Side-chain replacements in a minibinder against a YgjP-like metallopeptidase domain

A surface that mixes nonpolar and charged groups poses a double problem: a binder must cover the former without burying the latter unpaired or crowding them with like charge. Here that surface was a helix and its adjoining loop in a YgjP-like metallopeptidase domain-containing protein from the PVC group.

Target sequence: MDSLEPQVGVGHRDGDVVYFLGRACRLSVTHSVWKRVRLEADVLHVSLAHDTDSQRVRRLVDEWFVRQAREALPHCFAEAVARHGWRLRHARVPLVLRAPGQPCGLRLTVRPMRSRWGSCSMDGHVTLSAELVRLPQRLVEYVAVHELCHLVHHNHSAAFYFQVATCLPDWRQRRAELRAVAHSQARDKT

Starting binder, 64 residues: NMSREEREKAALIEAIMEVTREIEPELSEEEMAQKREFLKSVSKEQLEFLLAAYRRVLAKQEAQ

Folding the sequences together gives this model.
Amino acid sequence: MDSLEPQVGVGHRDGDVVYFLGRACRLSVTHSVWKRVRLEADVLHVSLAHDTDSQRVRRLVDEWFVRQAREALPHCFAEAVARHGWRLRHARVPLVLRAPGQPCGLRLTVRPMRSRWGSCSMDGHVTLSAELVRLPQRLVEYVAVHELCHLVHHNHSAAFYFQVATCLPDWRQRRAELRAVAHSQARDKT
Amino acid sequence: NMSREEREKAALIEAIMEVTREIEPELSEEEMAQKREFLKSVSKEQLEFLLAAYRRVLAKQEAQ
Repeated sequence: MDSLEPQVGVGHRDGDVVYFLGRACRLSVTHSVWKRVRLEADVLHVSLAHDTDSQRVRRLVDEWFVRQAREALPHCFAEAVARHGWRLRHARVPLVLRAPGQPCGLRLTVRPMRSRWGSCSMDGHVTLSAELVRLPQRLVEYVAVHELCHLVHHNHSAAFYFQVATCLPDWRQRRAELRAVAHSQARDKT
Repeated sequence: NMSREEREKAALIEAIMEVTREIEPELSEEEMAQKREFLKSVSKEQLEFLLAAYRRVLAKQEAQ
């Protein structure tokens, strides 16, 4: 409810700036028979044949970010569990990532979504937006902790926020930063 | 093998607990014991990442 349906985003052109885990990366768009996206240092190299239409460049970059999210966000999430899980007493499920074929534990899904940063089911299925991969790791940690706290406190009660604060004393600052990014992204899309 | 893996994991856990005492000195001995026991359920790979992150935090504090 706190977000609108996605709209077509602004196209990408040579020299545009995108963010990977909060680090600014400059786009370098070139023509090549090879369709390729590759990050080298602080430059995201994008090559494609003939038509460098800004919307096609945007689509390639977005697809690349989804792939990076699927690689990086599970590690960020597992680190958050390792760092904070001991504080989450009486969690509804064991605070270990479920291996393939295992019947219990945390299950993580990373997928493109724009209506929210994450969600958590009562049975320990956590979903993270692939868009998180663009944010500084400290904001990704906040989202992960927020979702993990739902395994102890299902609603956003005072007890829920006390648990969040126990894990991350600066959670209000992180929440404010996250809200500022969401506001900036919505404005830039237009 | 399993015995070597268990020794390596135990060493990672104790290193993490040592840094924990430095960066979170307010934790009670009961809380420290709870954390130590929880870390036994964490994979070796994630313990390595956590220890590296903790050492960076400690290095920043000592630089002040």

All structures and changes in binding were predicted, not measured. The starting binder, which could not be placed on the target with confidence, was the first working design. Target residues are labeled as such, and all others belong to the binder.

Design 1. F38G/S41G/Q46M was predicted to be a step back from the working design. It removed two side chains from helix 2 and replaced an amide in helix 3 with a thioether. Glycine tends to destabilize helices, but neither sequence had a reliable pose, so contacts could not explain the result.

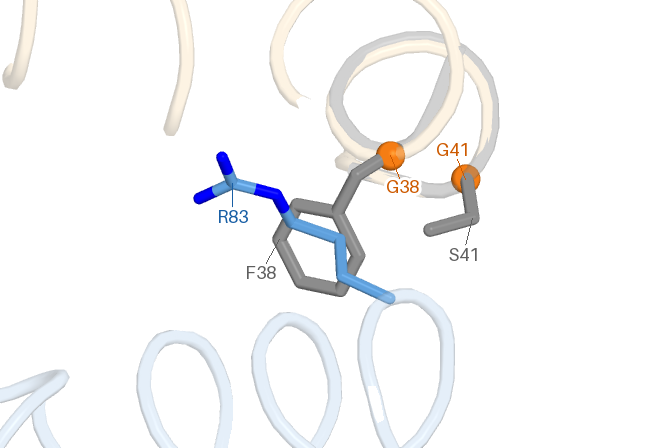
F38G and S41G with target R83, the old binder laid onto the new pose; old side chains are gray, new ones orange and target residues blue. Each close-up shows one of several predicted models, with close polar atoms joined by dashes; the discussion ignores those that don't recur across predictions.

Design 2. F38Q was modeled alone, and it appeared to impair binding. The pose remained uncertain. Trading an aromatic ring for a polar amide may have removed useful nonpolar surface from helix 2.

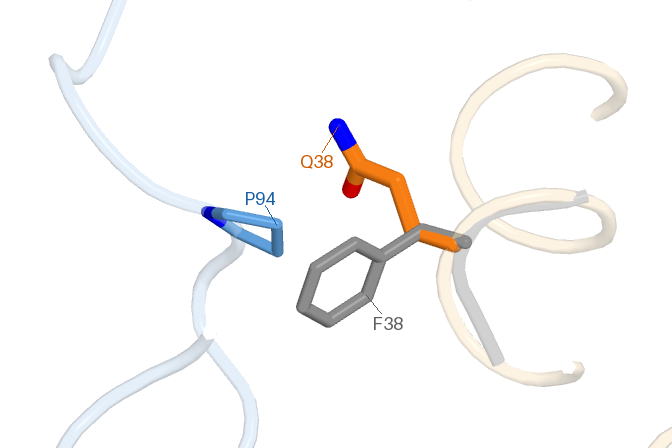
F38Q with target P94, the old binder laid onto the new pose.

Design 3. For Q34W, the predicted effect on binding was strongly favorable. The binder now took a definite pose, with W34 in helix 2 lying against target R89. An indole can stack with arginine, which may have helped settle this particular sequence. It became the working design.

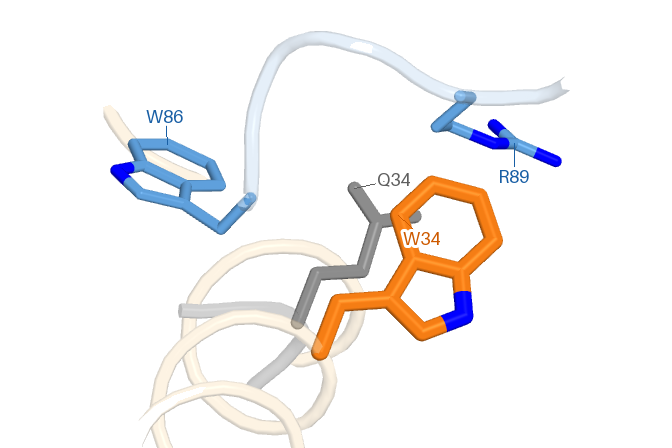
Q34W with target W86 and R89.

Design 4. K35M/E37Q/L58A was compared with the working design, and its computed binding was judged far worse. No reliable pose remained. K35 in helix 2 had rested against target W86, whereas E37 and L58 had made no steady contact. That made K35M a suspect, though the other replacements could have disturbed the binder's own helices.

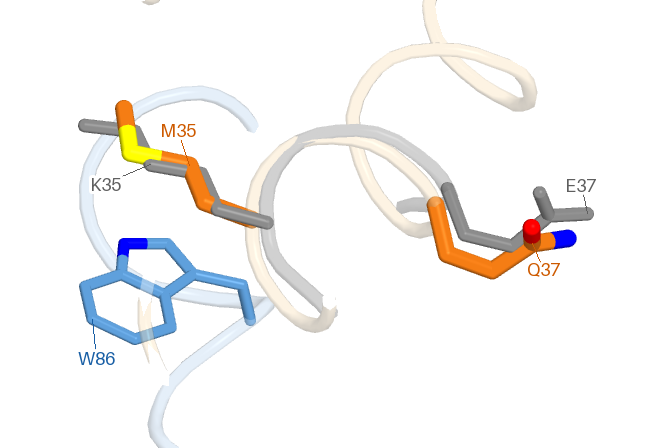
K35M and E37Q with target W86, the variant laid onto the earlier pose.

Design 5. The sequence containing E24D/F38L/S41Y was predicted to bind far more loosely. Its placement became uncertain. Loop residue E24 had formed a salt bridge with target R87, F38 had nestled among target V81, A82, G85, W86 and L95, and S41 had grazed target L95 and V96. A shorter acid, a smaller hydrophobe or a bulky tyrosine could each have spoiled that fit.

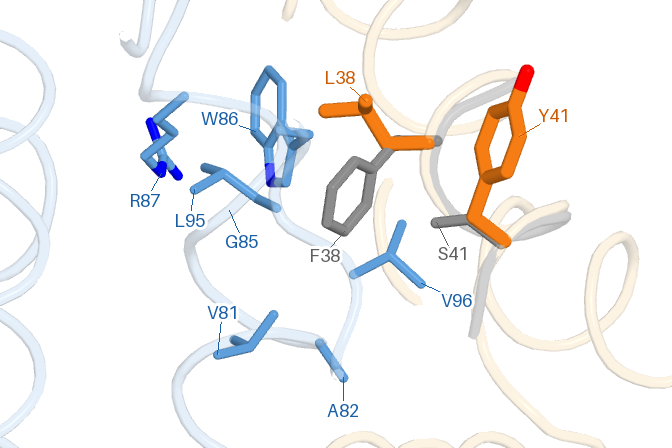
F38L and S41Y with target V81, A82, G85, W86, R87, L95 and V96, the variant laid onto the earlier pose.

Design 6. Next came E31D/S43H/F49I, whose modeled binding was stronger than the working design's. In helix 2, E31 had only brushed target W86, while D31 lay against it and formed a salt bridge with target R89. H43 in the loop and I49 in helix 3 gained light contacts with target L97 and E79, respectively. The charge pair may have helped, but its effect was not isolated. All three replacements were carried forward.

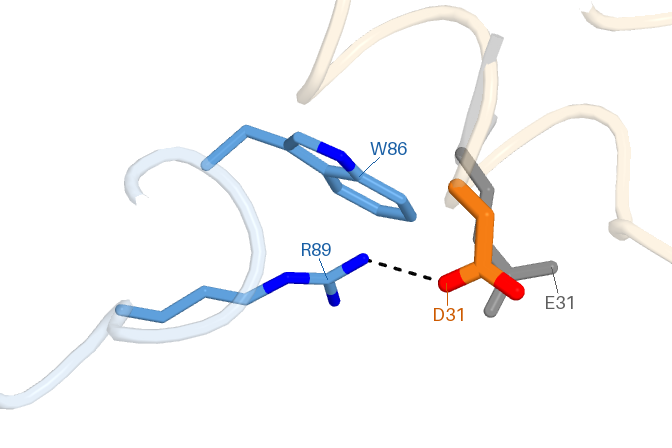
E31D with target W86 and R89.

Design 7. W34Q/V42A/V57I was a predicted improvement on the working design. The restored Q34 still lay against target W86 and R89, and added a hydrogen bond to the backbone of target W86. Loop position 42 moved from target A82 to L97, and I57 in helix 3 just reached target R83. F38 and Q46 left target A82 and A78, respectively, and both met target L97, while E45 met target P100. The three replacements were kept together, so tryptophan was evidently dispensable in this setting.

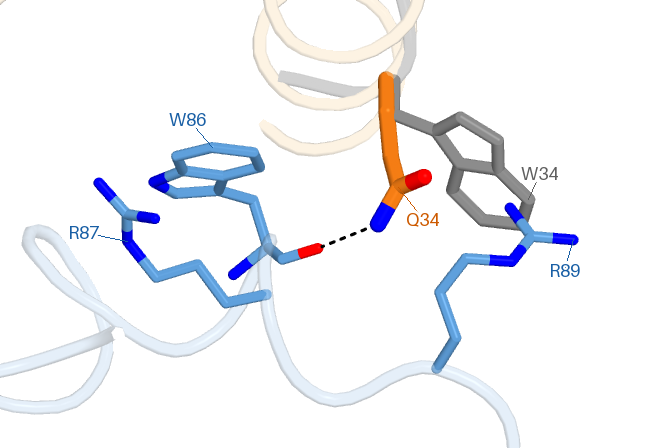
W34Q with target W86, R87 and R89.

Design 8. When Y54R was modeled, it appeared to impair binding severely. Y54 in helix 3 had leaned on target R83, and arginine put a second positive charge beside that residue. Repulsion was the likely cause.

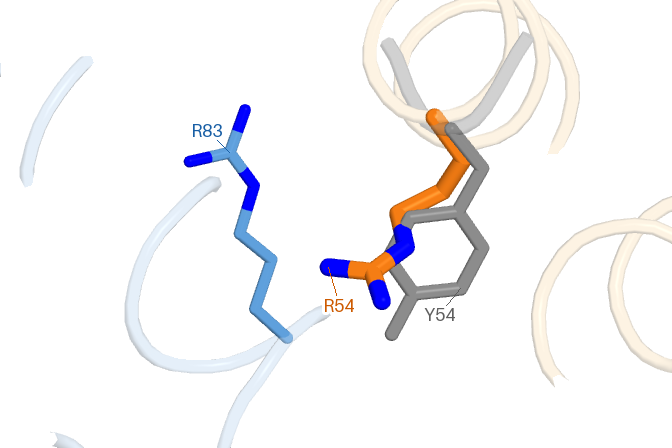
Y54R with target R83.

Design 9. For A11V, the computed effect on binding was essentially null. Neither side chain at this helix 1 position made lasting contact with the target, and A11 stayed.

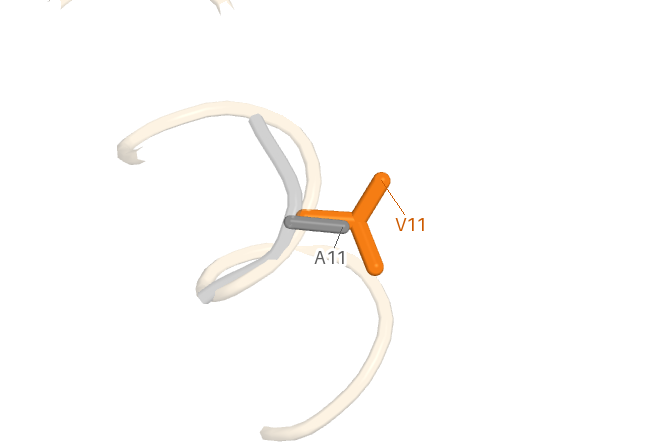
A11V, with no target residue close enough to draw.

Design 10. Y54A was set against the working design, and its predicted binding was judged better. The tyrosine's contact with target R83 gave way to a light touch on target A82, and the pose shifted. F38 gained target V96, and H43 packed against and hydrogen-bonded to target Q102. Meanwhile Q34 lost target R89, and F38 and A42 lost target L97. A small, neutral side chain may have let the binder seat more comfortably. A54 was kept.

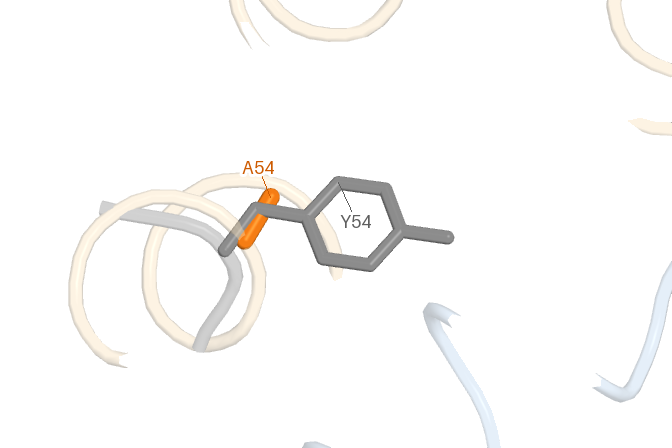
Y54A, the old binder laid onto the new pose, with no target residue close enough to draw.

Design 11. The sequence containing L50M/A53N/R56N, all in helix 3, was expected to bind much more loosely. M50 kept leucine's contact with target A82 and added target L97. A53 had sat against target A78 and E79, but N53 only skimmed the latter. N56 lost all of arginine's contacts with target H75 and E79. The pose shifted, and E30 and D31 paired with target R89, while the packing of Q34 on target W86, that of F38 on target V96, and the H43 hydrogen bond disappeared. Asparagine may have fitted poorly in alanine's space, though no single cause was established.

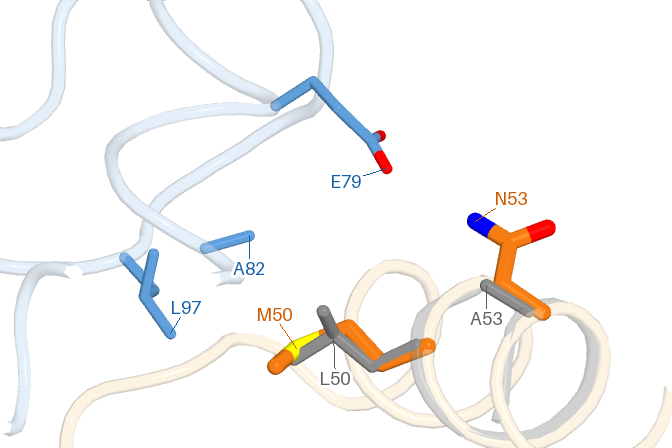
L50M and A53N with target E79, A82 and L97, the old binder laid onto the new pose.

Design 12. With H43S, modeled binding was on par with that of the working design. Serine gave up the hydrogen bond to target Q102 and scarcely reached it, suggesting that this loop contact contributed little. H43 stayed.

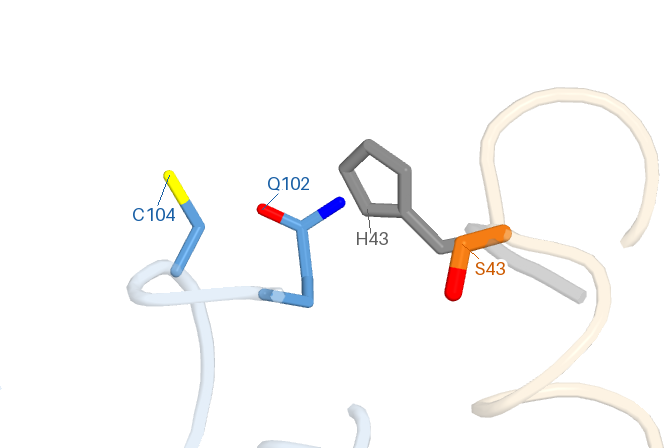
H43S with target Q102 and C104.

Design 13. D31P brought no appreciable predicted change. Proline lay against target W86 as aspartate had, although F38 lost target L95. D31 no longer paired with target R89 in the working design, which may explain why its charge was expendable. The replacement was not adopted.

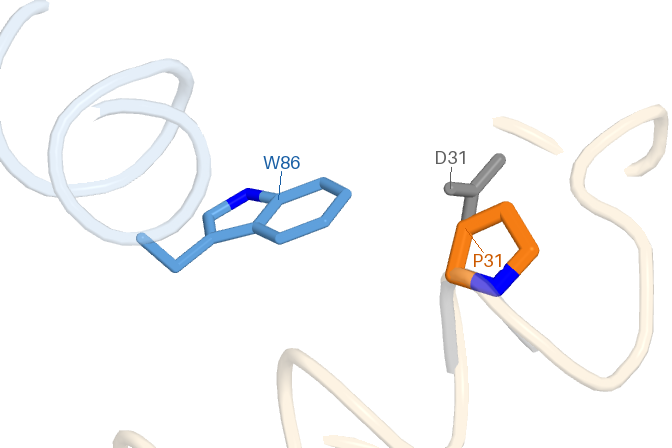
D31P with target W86.

Design 14. Modeled alone, R56N appeared to leave binding about the same. Asparagine still touched target E79, but lost the salt bridge to it and both packing and hydrogen bonding with target H75. The loss in design 11 therefore probably involved L50M, A53N or the combination of replacements. R56 stayed.

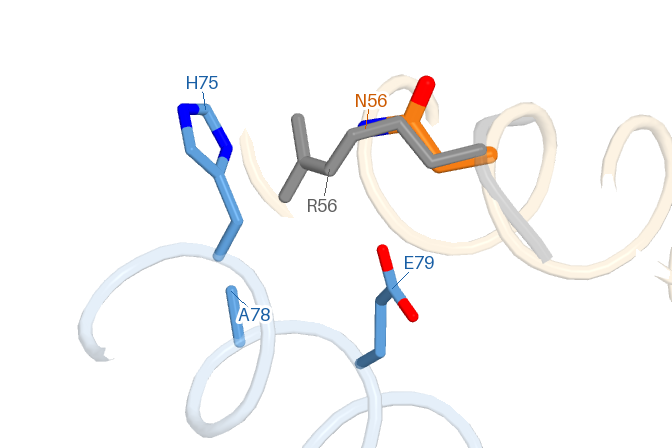
R56N with target H75, A78 and E79.

Design 15. For D31E, the predicted effect was neutral. The longer acid kept the contact with target W86, while F38 again lost target L95. Side-chain length seemed to matter little here, and D31 stayed.

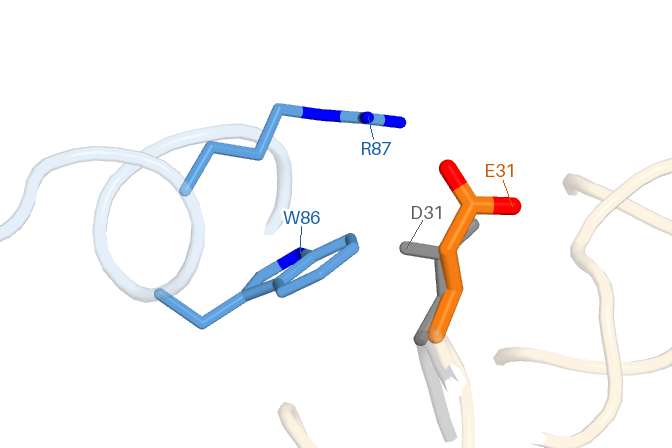
D31E with target W86 and R87.

Design 16. Q34L/K35Q/I57D was weighed against the working design, and its computed binding was judged far worse. The binder could no longer be placed reliably. Q34 and K35 had both lain against target W86, and leucine had no amide to bond with that residue's backbone. I57 had rested on target E79 and R83, where aspartate might have been repelled by the glutamate. Any of the three could have contributed.

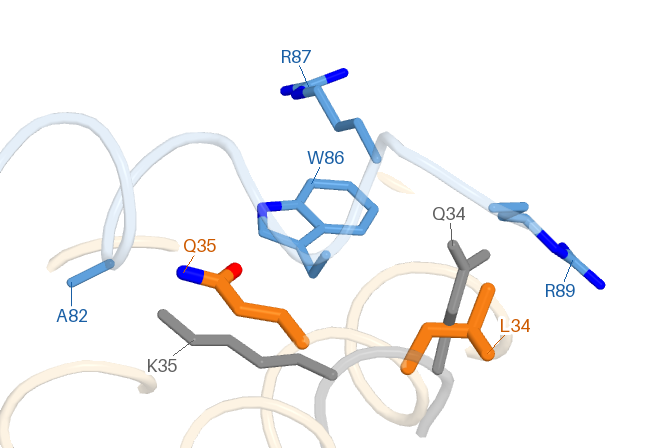
Q34L and K35Q with target A82, W86, R87 and R89, the variant laid onto the earlier pose.

Design 10 was the best overall, with far better predicted binding than the start and a confidently modeled interface. Its net replacements were E31D/V42A/S43H/F49I/Y54A/V57I.

Final sequence: NMSREEREKAALIEAIMEVTREIEPELSEEDMAQKREFLKSAHKEQLEILLAAARRILAKQEAQ

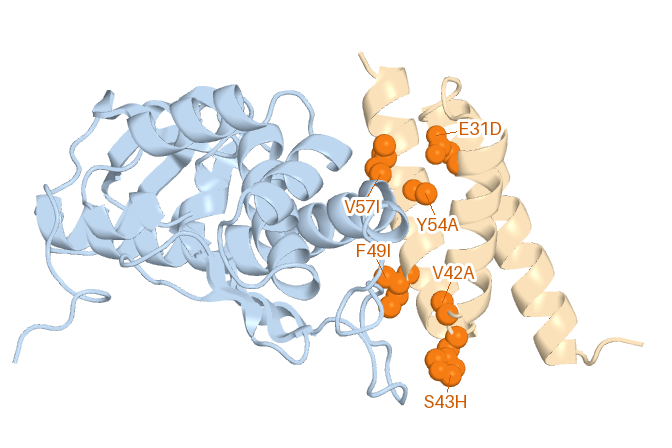
The final complex, target pale blue and binder pale orange, with side chains that differ from the start as orange spheres.

The predictions favored a binder that surrounded target W86 with L27, D31, Q34, K35 and F38, while E24 paired with target R87. Phenylalanine at 38 also reached target G85, L95 and V96. Every design that replaced it fared worse, though only F38Q tested it alone. Position 34 accepted an indole or a hydrogen-bonding amide, depending on the surrounding sequence.

Along helix 3, the favored design used the Q46 amide to bond with the backbone of target L97 and C104. Nonpolar I49 covered target L97 and A99, and L50, A53 and I57 faced the target helix from A78 to R83, though none was tested singly. Position 54 did best with a small, neutral side chain. R56 and K60 paired with target E79, but positions 56, 43 and 31 tolerated the single replacements tried.

The predictions argued most directly against positive charge at 54, beside target R83. With less certainty, they also argued against disturbing K35 or introducing polar side chains at 53 and 57.